# Mutating a minibinder against endoribonuclease L-PSP

The binder covers a largely hydrophobic surface of endoribonuclease L-PSP from Acetobacteraceae, where an exposed strand edge runs beside a helical stretch and its neighboring loops.

Target sequence: MKETTRPHADIHIRHLTGRDPDTGLFPPALLAQFRQALAQGASELQRDGYTLQDVTHIVFTLTGTKDFTSSFSLLNELFGHSCPATTFRLVRTYDKPGQLIELDLMVRQARS

Starting binder, 70 residues: QLFPFGPITLEVDGDGPLPKQVADFIKEFGPENMRVEIRYPAEEFLENVRPYLSEEDYEKLVKKLEEQEQ

Predicted complex (target, then binder):
């Protein structure tokens, strides 16, 4: 009954952002961008046989705390069982106008 | 408000965010609830953020950094 895990693949999905897939633009709310970034990350994970529950590490790249705490309930809903290690990397600005969040998702396999 | 899961790390570069941005982040999450990885001398980091932290938060931050040296 176990799902297949790829035995040697650590996965690192980098620079997920929250563009609306229909328009290619950033929605104005951080949480909306975060939901889109997670949806894109989940799609990429699925191609390698993983789900969000397999994520062991998250890196958030942020310019500040504004509105980010509004994401805590979603984070707990999606990751509260796996409790990934989380790093916050602060940067002065993003390159893209309208960007409010950026994240990486990592699956690190257990090693002997 | 505590972060809902996992160990948390804050990475700070000397040429990255402004000191006020860093201090605001530390105030929001609480210095006792994070590991702070500083990419430049800790004394300079502390001087940079000191003006933006309450005495309570500053003392917690100093204590946290001392604990991390262990």

The binder's opening loop lays F3, P4 and F5 against a target patch that includes F72, L75 and F79. Its first strand pairs with the target backbone at T86 and F88, the next loop reaches target L90 to R92, and its first helix covers target T65 and F88. Below, residues numbered up to 29 are the binder's, and higher numbers are the target's.

All structures and binding effects are computed estimates, still to be confirmed by experiment. Each round mutates the parent, the best design so far, beginning with the starting binder.

## Round 1: P to D at position 7, G to L at position 16

What follows from replacing a proline and a glycine in the binder's loops?

Result: Predicted affinity is much lower. D7 keeps the backbone hydrogen bond to target T86 but loses contact with A85. L16 meets L90 and V91, giving up glycine's backbone bond to R92, while binder P17 and F25 leave L90. Either mutation could be responsible.

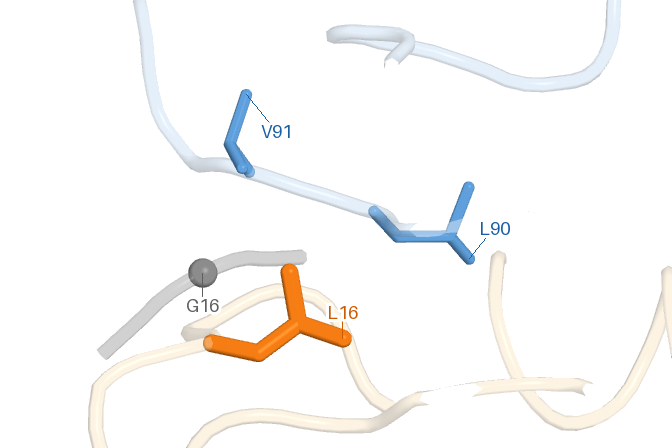
G to L at position 16 near L90 and V91, with the old binder laid onto the new pose (old side chain gray, new orange, target residues blue). Throughout, dashed lines are the polar contacts of just the one model drawn; the text goes by what most predictions agree on, which may be fewer bonds.

## Round 2: T to Y at position 9

How does tyrosine fare on the binder's first strand?

Result: The calculation disfavors it. Like threonine, Y9 bonds to the backbone of target T86 and F88 and rests against T87, so the contacts do not explain the loss.

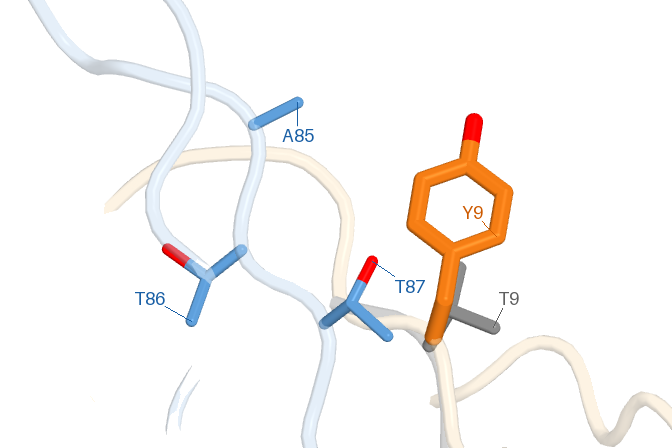
T to Y at position 9, beside target A85, T86 and T87.

## Round 3: L to F at position 10

What does a larger hydrophobic side chain do one step along the strand?

Result: Predicted affinity is lower. F10 still touches target F88 and L90, but the opening loop rearranges: F3 leaves F72, and F5 exchanges F79 and P84 for F72 and F88. The added bulk may disturb neighboring packing.

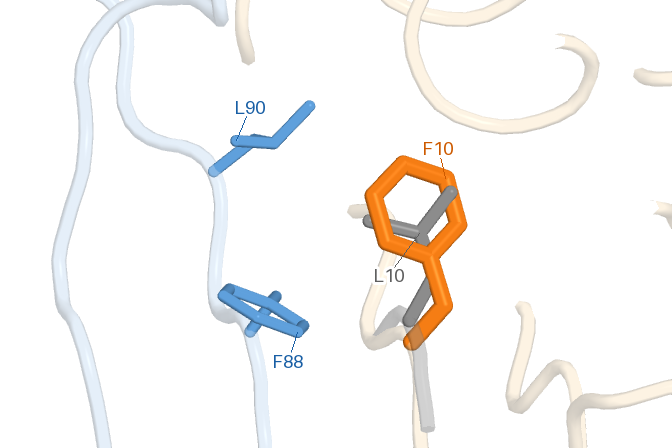
L to F at position 10, with target F88 and L90.

## Round 4: F to P at position 3

How does proline compare with an aromatic ring in the opening loop?

Result: Predicted affinity is about the same, and the parent stays. P3 keeps target F72 and L75 but no longer reaches T86 or F88. New contacts may compensate, as binder F5 meets F88 and G6 forms a backbone hydrogen bond with C83.

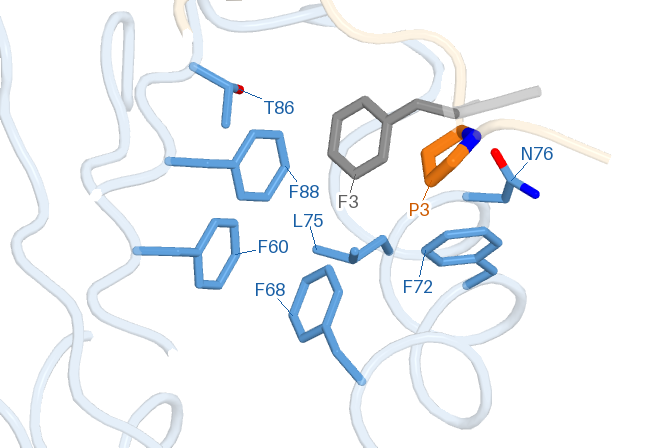
F to P at position 3, among target F72, L75, T86 and F88.

## Round 5: T to F at position 9

What happens with a ring that lacks tyrosine's hydroxyl?

Result: The calculation is roughly indifferent, so threonine remains. Strand pairing and the contact with target T87 persist. Since phenylalanine is tolerated, ring size alone seems unlikely to explain the tyrosine result.

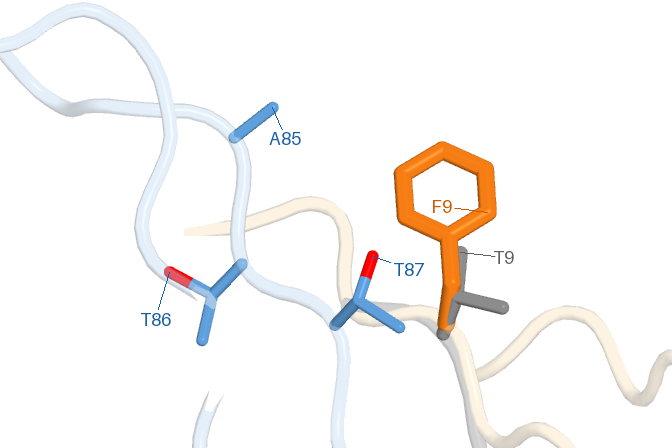
T to F at position 9, beside target A85, T86 and T87.

## Round 6: G to N at position 6, D to Q at position 24

How do two amides fare, one in the opening loop and one in the helix?

Result: The pair is strongly disfavored by the calculation. N6, like glycine, only grazes the target around C83 and P84, while Q24 gains a hydrogen bond to T65. These contacts do not account for the drop, though the loop may need glycine's backbone freedom.

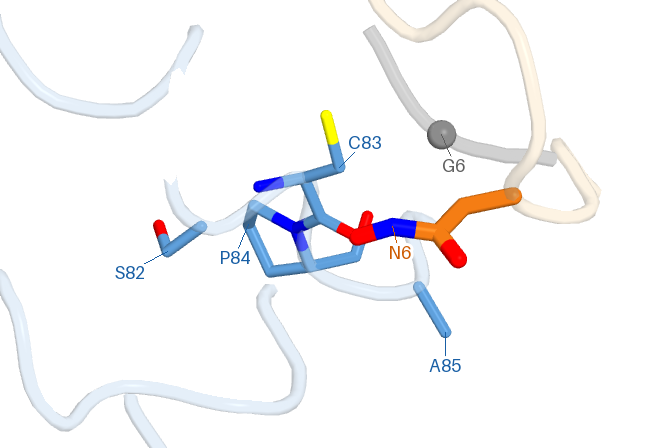
G to N at position 6, near target C83, P84 and A85.

## Round 7: D to E at position 24

Does lengthening this acidic helix residue matter?

Result: Predicted affinity is essentially unchanged, and the mutation is not kept. Both acids merely brush target T65, suggesting a peripheral position.

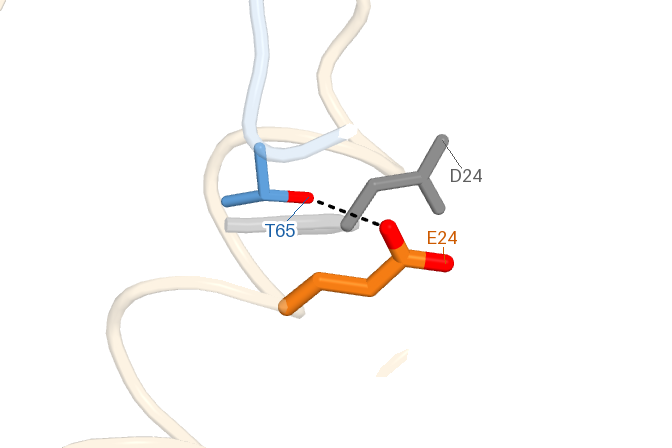
D to E at position 24, near target T65.

## Round 8: P to L at position 4, G to R at position 6

How does the opening loop respond to two longer side chains?

Result: Predicted affinity falls. P4 lay against target F72 and N76, whereas L4 finds no stable partner. R6 gains contact with C83. Lost packing or an altered loop shape could outweigh that gain, but the two effects cannot be separated.

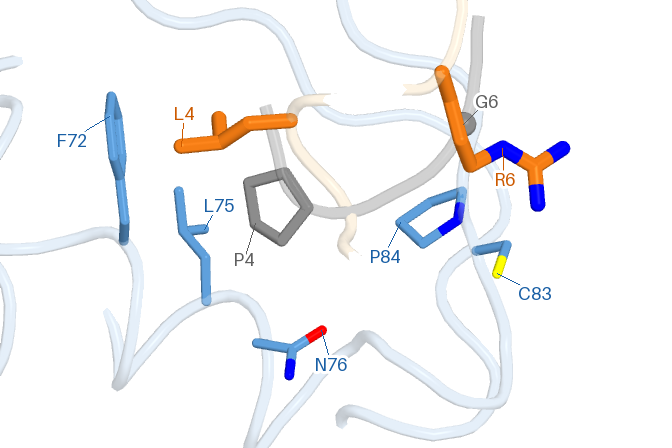
P to L at position 4 and G to R at position 6, with target F72, N76 and C83.

## Round 9: T to Q at position 9

What does a flexible polar side chain do on the strand?

Result: Predicted affinity is higher, and this design becomes the parent. Q9 retains the backbone bonds to target T86 and F88 and the contact with T87. Elsewhere, binder V22 now reaches L90, so the benefit may be indirect.

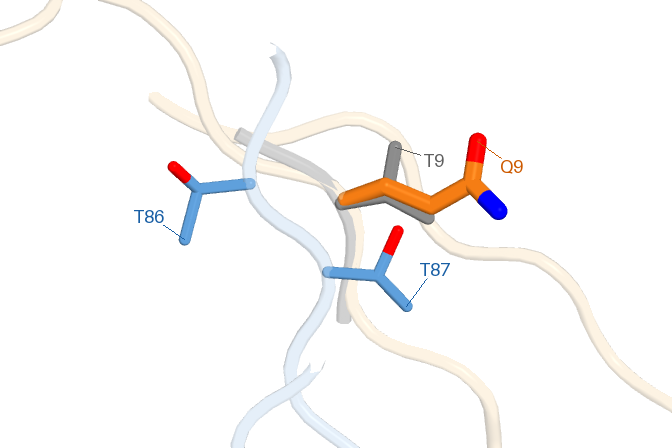
T to Q at position 9, beside target T86 and T87.

## Round 10: F to T at position 3

How does a small polar residue fare in the opening loop?

Result: Predicted affinity drops sharply. Phenylalanine spanned target F72, L75, T86 and F88, but threonine only skims F72 and N76. The binder shifts, and F5 loses F79 and C83. Threonine probably leaves this hydrophobic patch poorly covered.

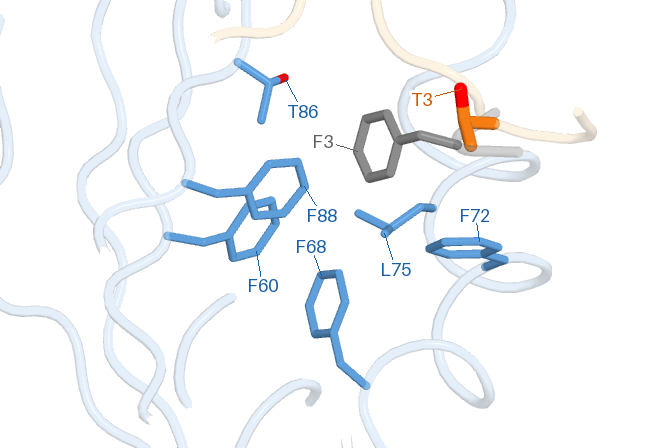
F to T at position 3, among target F72, L75, T86 and F88.

## Round 11: F to L at position 3

What if the replacement is hydrophobic?

Result: The calculation strongly disfavors it. L3 holds only target F72, and binder F5 again loses F79 and C83. Hydrophobicity alone appears insufficient. Proline, tolerated in the earlier parent, came with a new backbone bond that leucine does not bring.

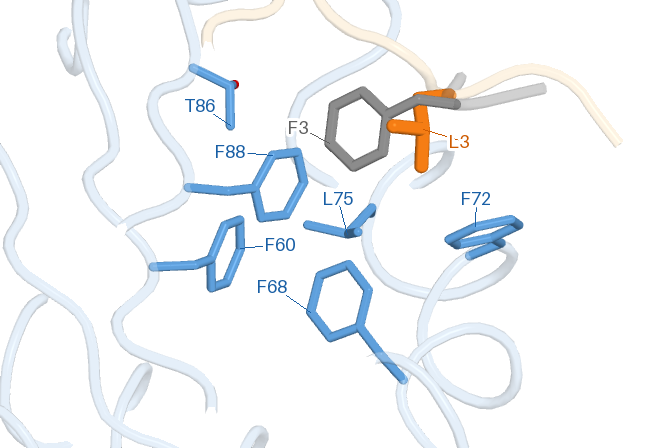
F to L at position 3, among target F72, L75, T86 and F88.

## Round 12: F to I at position 5, I to M at position 8

What comes of reshaping two hydrophobic residues in the loop and strand?

Result: The calculation favors the pair, and both join Q9 in the parent. I5 keeps target L75, F79 and P84 while releasing C83, and M8 stays on F88. Binder Q9 loses T87, but F3 gains F68. Together the mutations may let that ring settle deeper.

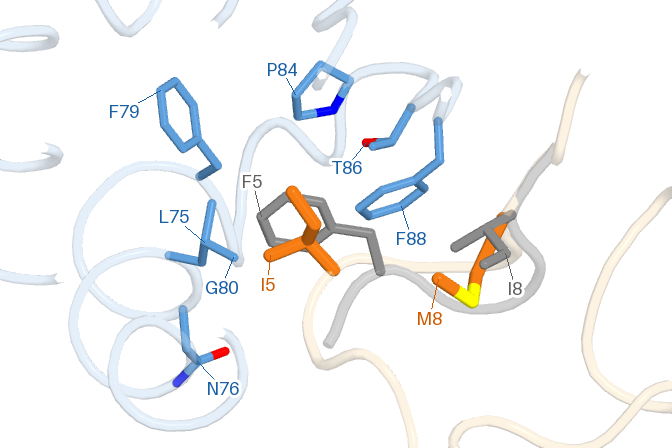
F to I at position 5 and I to M at position 8, with target L75, F79, P84 and F88.

## Round 13: F to Y at position 3, F to Q at position 25

What happens when loop and helix phenylalanines both become more polar?

Result: Predicted affinity is far lower, and the binder cannot be placed reliably. In the parent, both rings touch target F88, with F3 also against F68, F72 and L75, and F25 against L90. Burying polar groups there is probably costly, though neither mutation can be blamed alone.

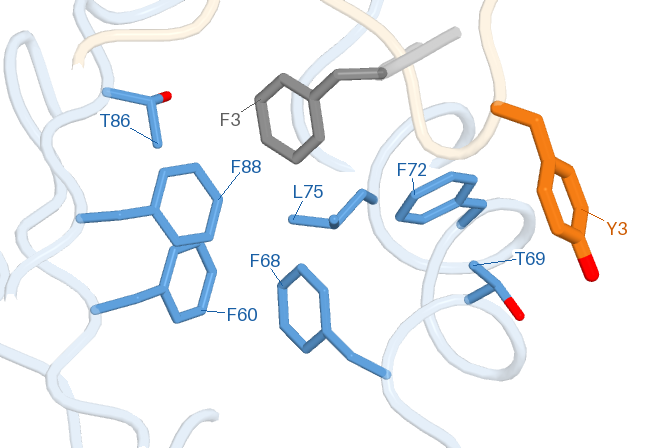
F to Y at position 3, laid onto the earlier design's pose, among target F68, F72, L75 and F88.

## Round 14: I to F at position 5, Q to T at position 9

How do these two starting residues fare alongside M8?

Result: The reversal is disfavored by the calculation. F5 adds contacts with target C83 and T86, and T9 preserves the strand pairing, so touching more residues need not help. I5, Q9 or both evidently contribute something that M8 alone does not.

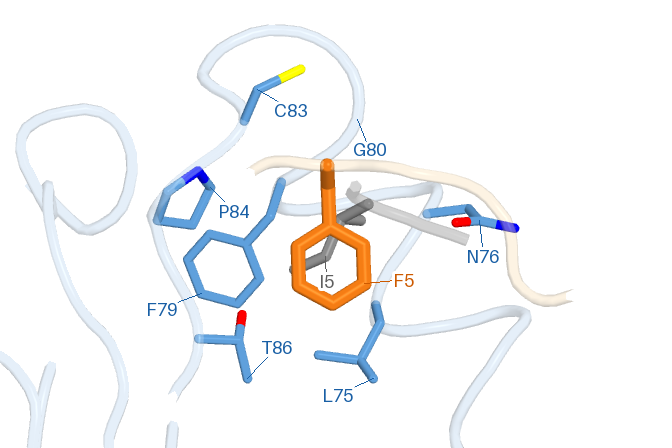
I to F at position 5, with target L75, F79, C83, P84 and T86.

## Round 15: L to F at position 2, L to V at position 18

What if one loop leucine grows and another shrinks?

Result: Predicted affinity is much lower. F2 settles on target F72, which leucine hardly reached, while binder Q1 loses T69 and F72, and F3 loses F68. V18 largely withdraws from R92. Competition for F72, the shorter valine or both may be responsible.

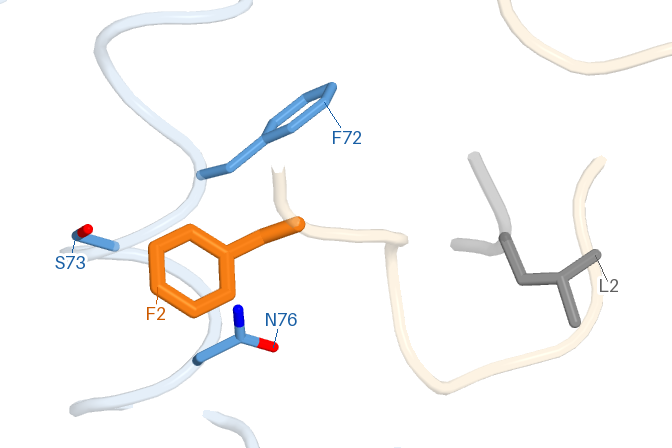
L to F at position 2 near target F72, S73 and N76, with the old binder laid onto the new pose.

## Round 16: F to Y at position 25

What does one added hydroxyl do in the helix?

Result: It is heavily disfavored by the calculation. Y25 keeps target T65, F88 and L90, adds L62 and G64, and hydrogen bonds to the G64 backbone. However, binder Q1 loses T69, F3 loses F68 and P17 loses V91. Accommodating the hydroxyl may unsettle the wider interface.

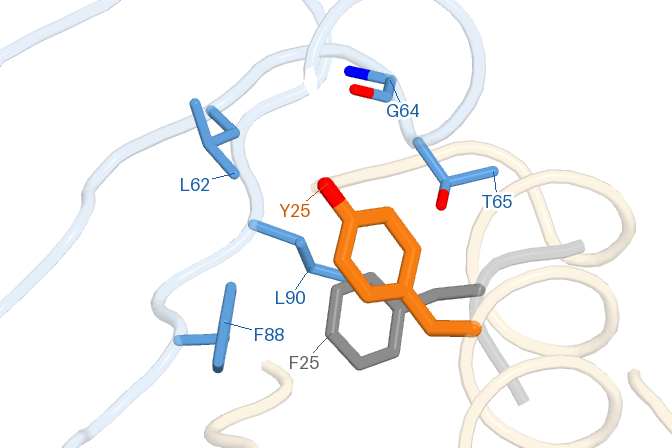
F to Y at position 25, with target L62, G64, T65, F88 and L90.

## Round 17: Q to E at position 1

Does an acidic side chain matter at the binder's N terminus?

Result: Predicted affinity goes down. Glutamine touches target T69 and F72, while glutamate keeps only F72. A charge may be less comfortable than a neutral amide beside this aromatic surface.

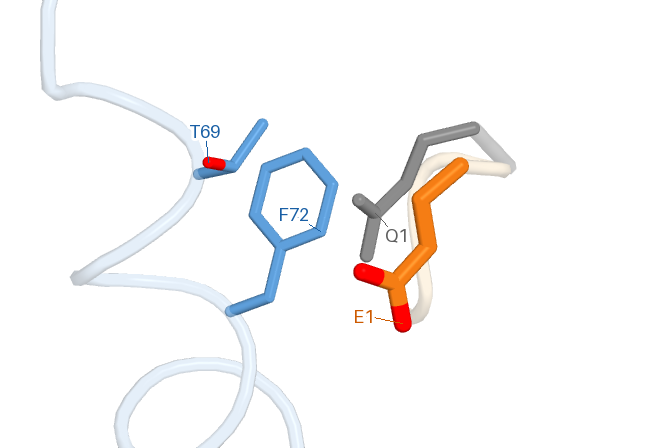
Q to E at position 1, beside target T69 and F72.

## Round 18: G to D at position 16

How does aspartate fare in the loop before the helix?

Result: The calculation disfavors the mutation. D16 preserves the backbone bond to target R92 and touches V91, but binder P17 loses V91. As with leucine in round 1, a side chain here may displace the neighboring proline.

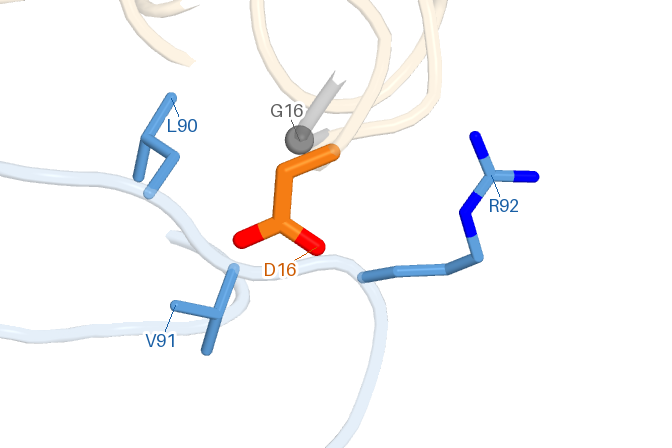
G to D at position 16, near target L90, V91 and R92.

## Round 19: F to W at position 29

What does a larger ring do at this helix position?

Result: Predicted affinity is far lower. W29 keeps target F72 but loses T65. Other contacts rearrange, with binder P4 gaining L75 while F3 loses F68 and P17 loses V91. The indole may be too bulky for the parent's fit.

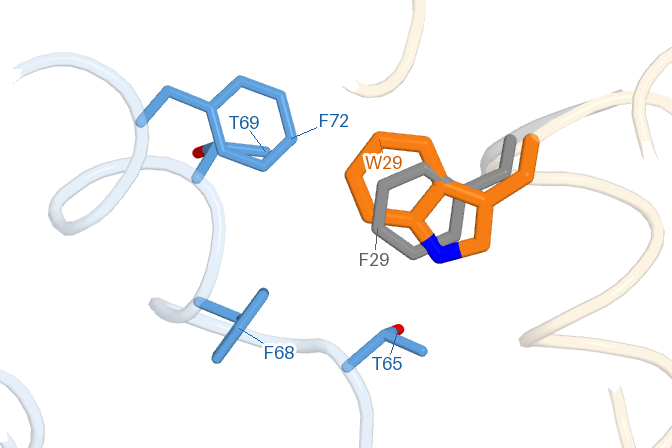
F to W at position 29, with target T65, F68, T69 and F72.

## The resulting design

The best design comes from round 12, with predicted affinity far above the start. It carries F to I at position 5, I to M at position 8 and T to Q at position 9.

Final sequence: QLFPIGPMQLEVDGDGPLPKQVADFIKEFGPENMRVEIRYPAEEFLENVRPYLSEEDYEKLVKKLEEQEQ

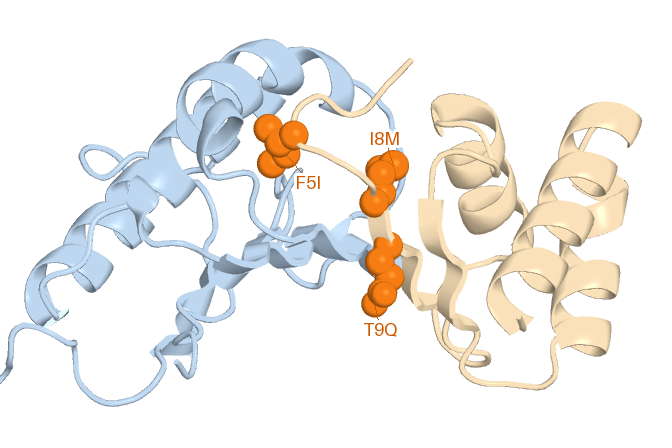
The final complex, with the target pale blue, the binder pale orange and side chains that differ from the start as orange spheres.

## What this target wants from a binder

The predictions favor a paired strand flanked by closely fitted hydrophobic side chains. Binder Q9 and E11 supply backbone bonds to target T86 and F88, and E11 adds a salt bridge to R89. Phenylalanine at 3 covers the patch around target F68, F72 and L75, with proline the only tolerated replacement tried. Isoleucine at 5 and methionine at 8 are favored together, as are glutamine at 9, leucine at 10, phenylalanine at 25 and 29, and neutral glutamine at 1.

The calculation disfavors extra bulk at 10 and 29, a hydroxyl at 25, threonine or leucine at 3, and replacing glycine at 16. It also leans toward keeping L2, P4, G6, P7 and L18, although that evidence comes only from paired mutations. A new contact or hydrogen bond seldom raises predicted affinity here when existing packing is lost to make it.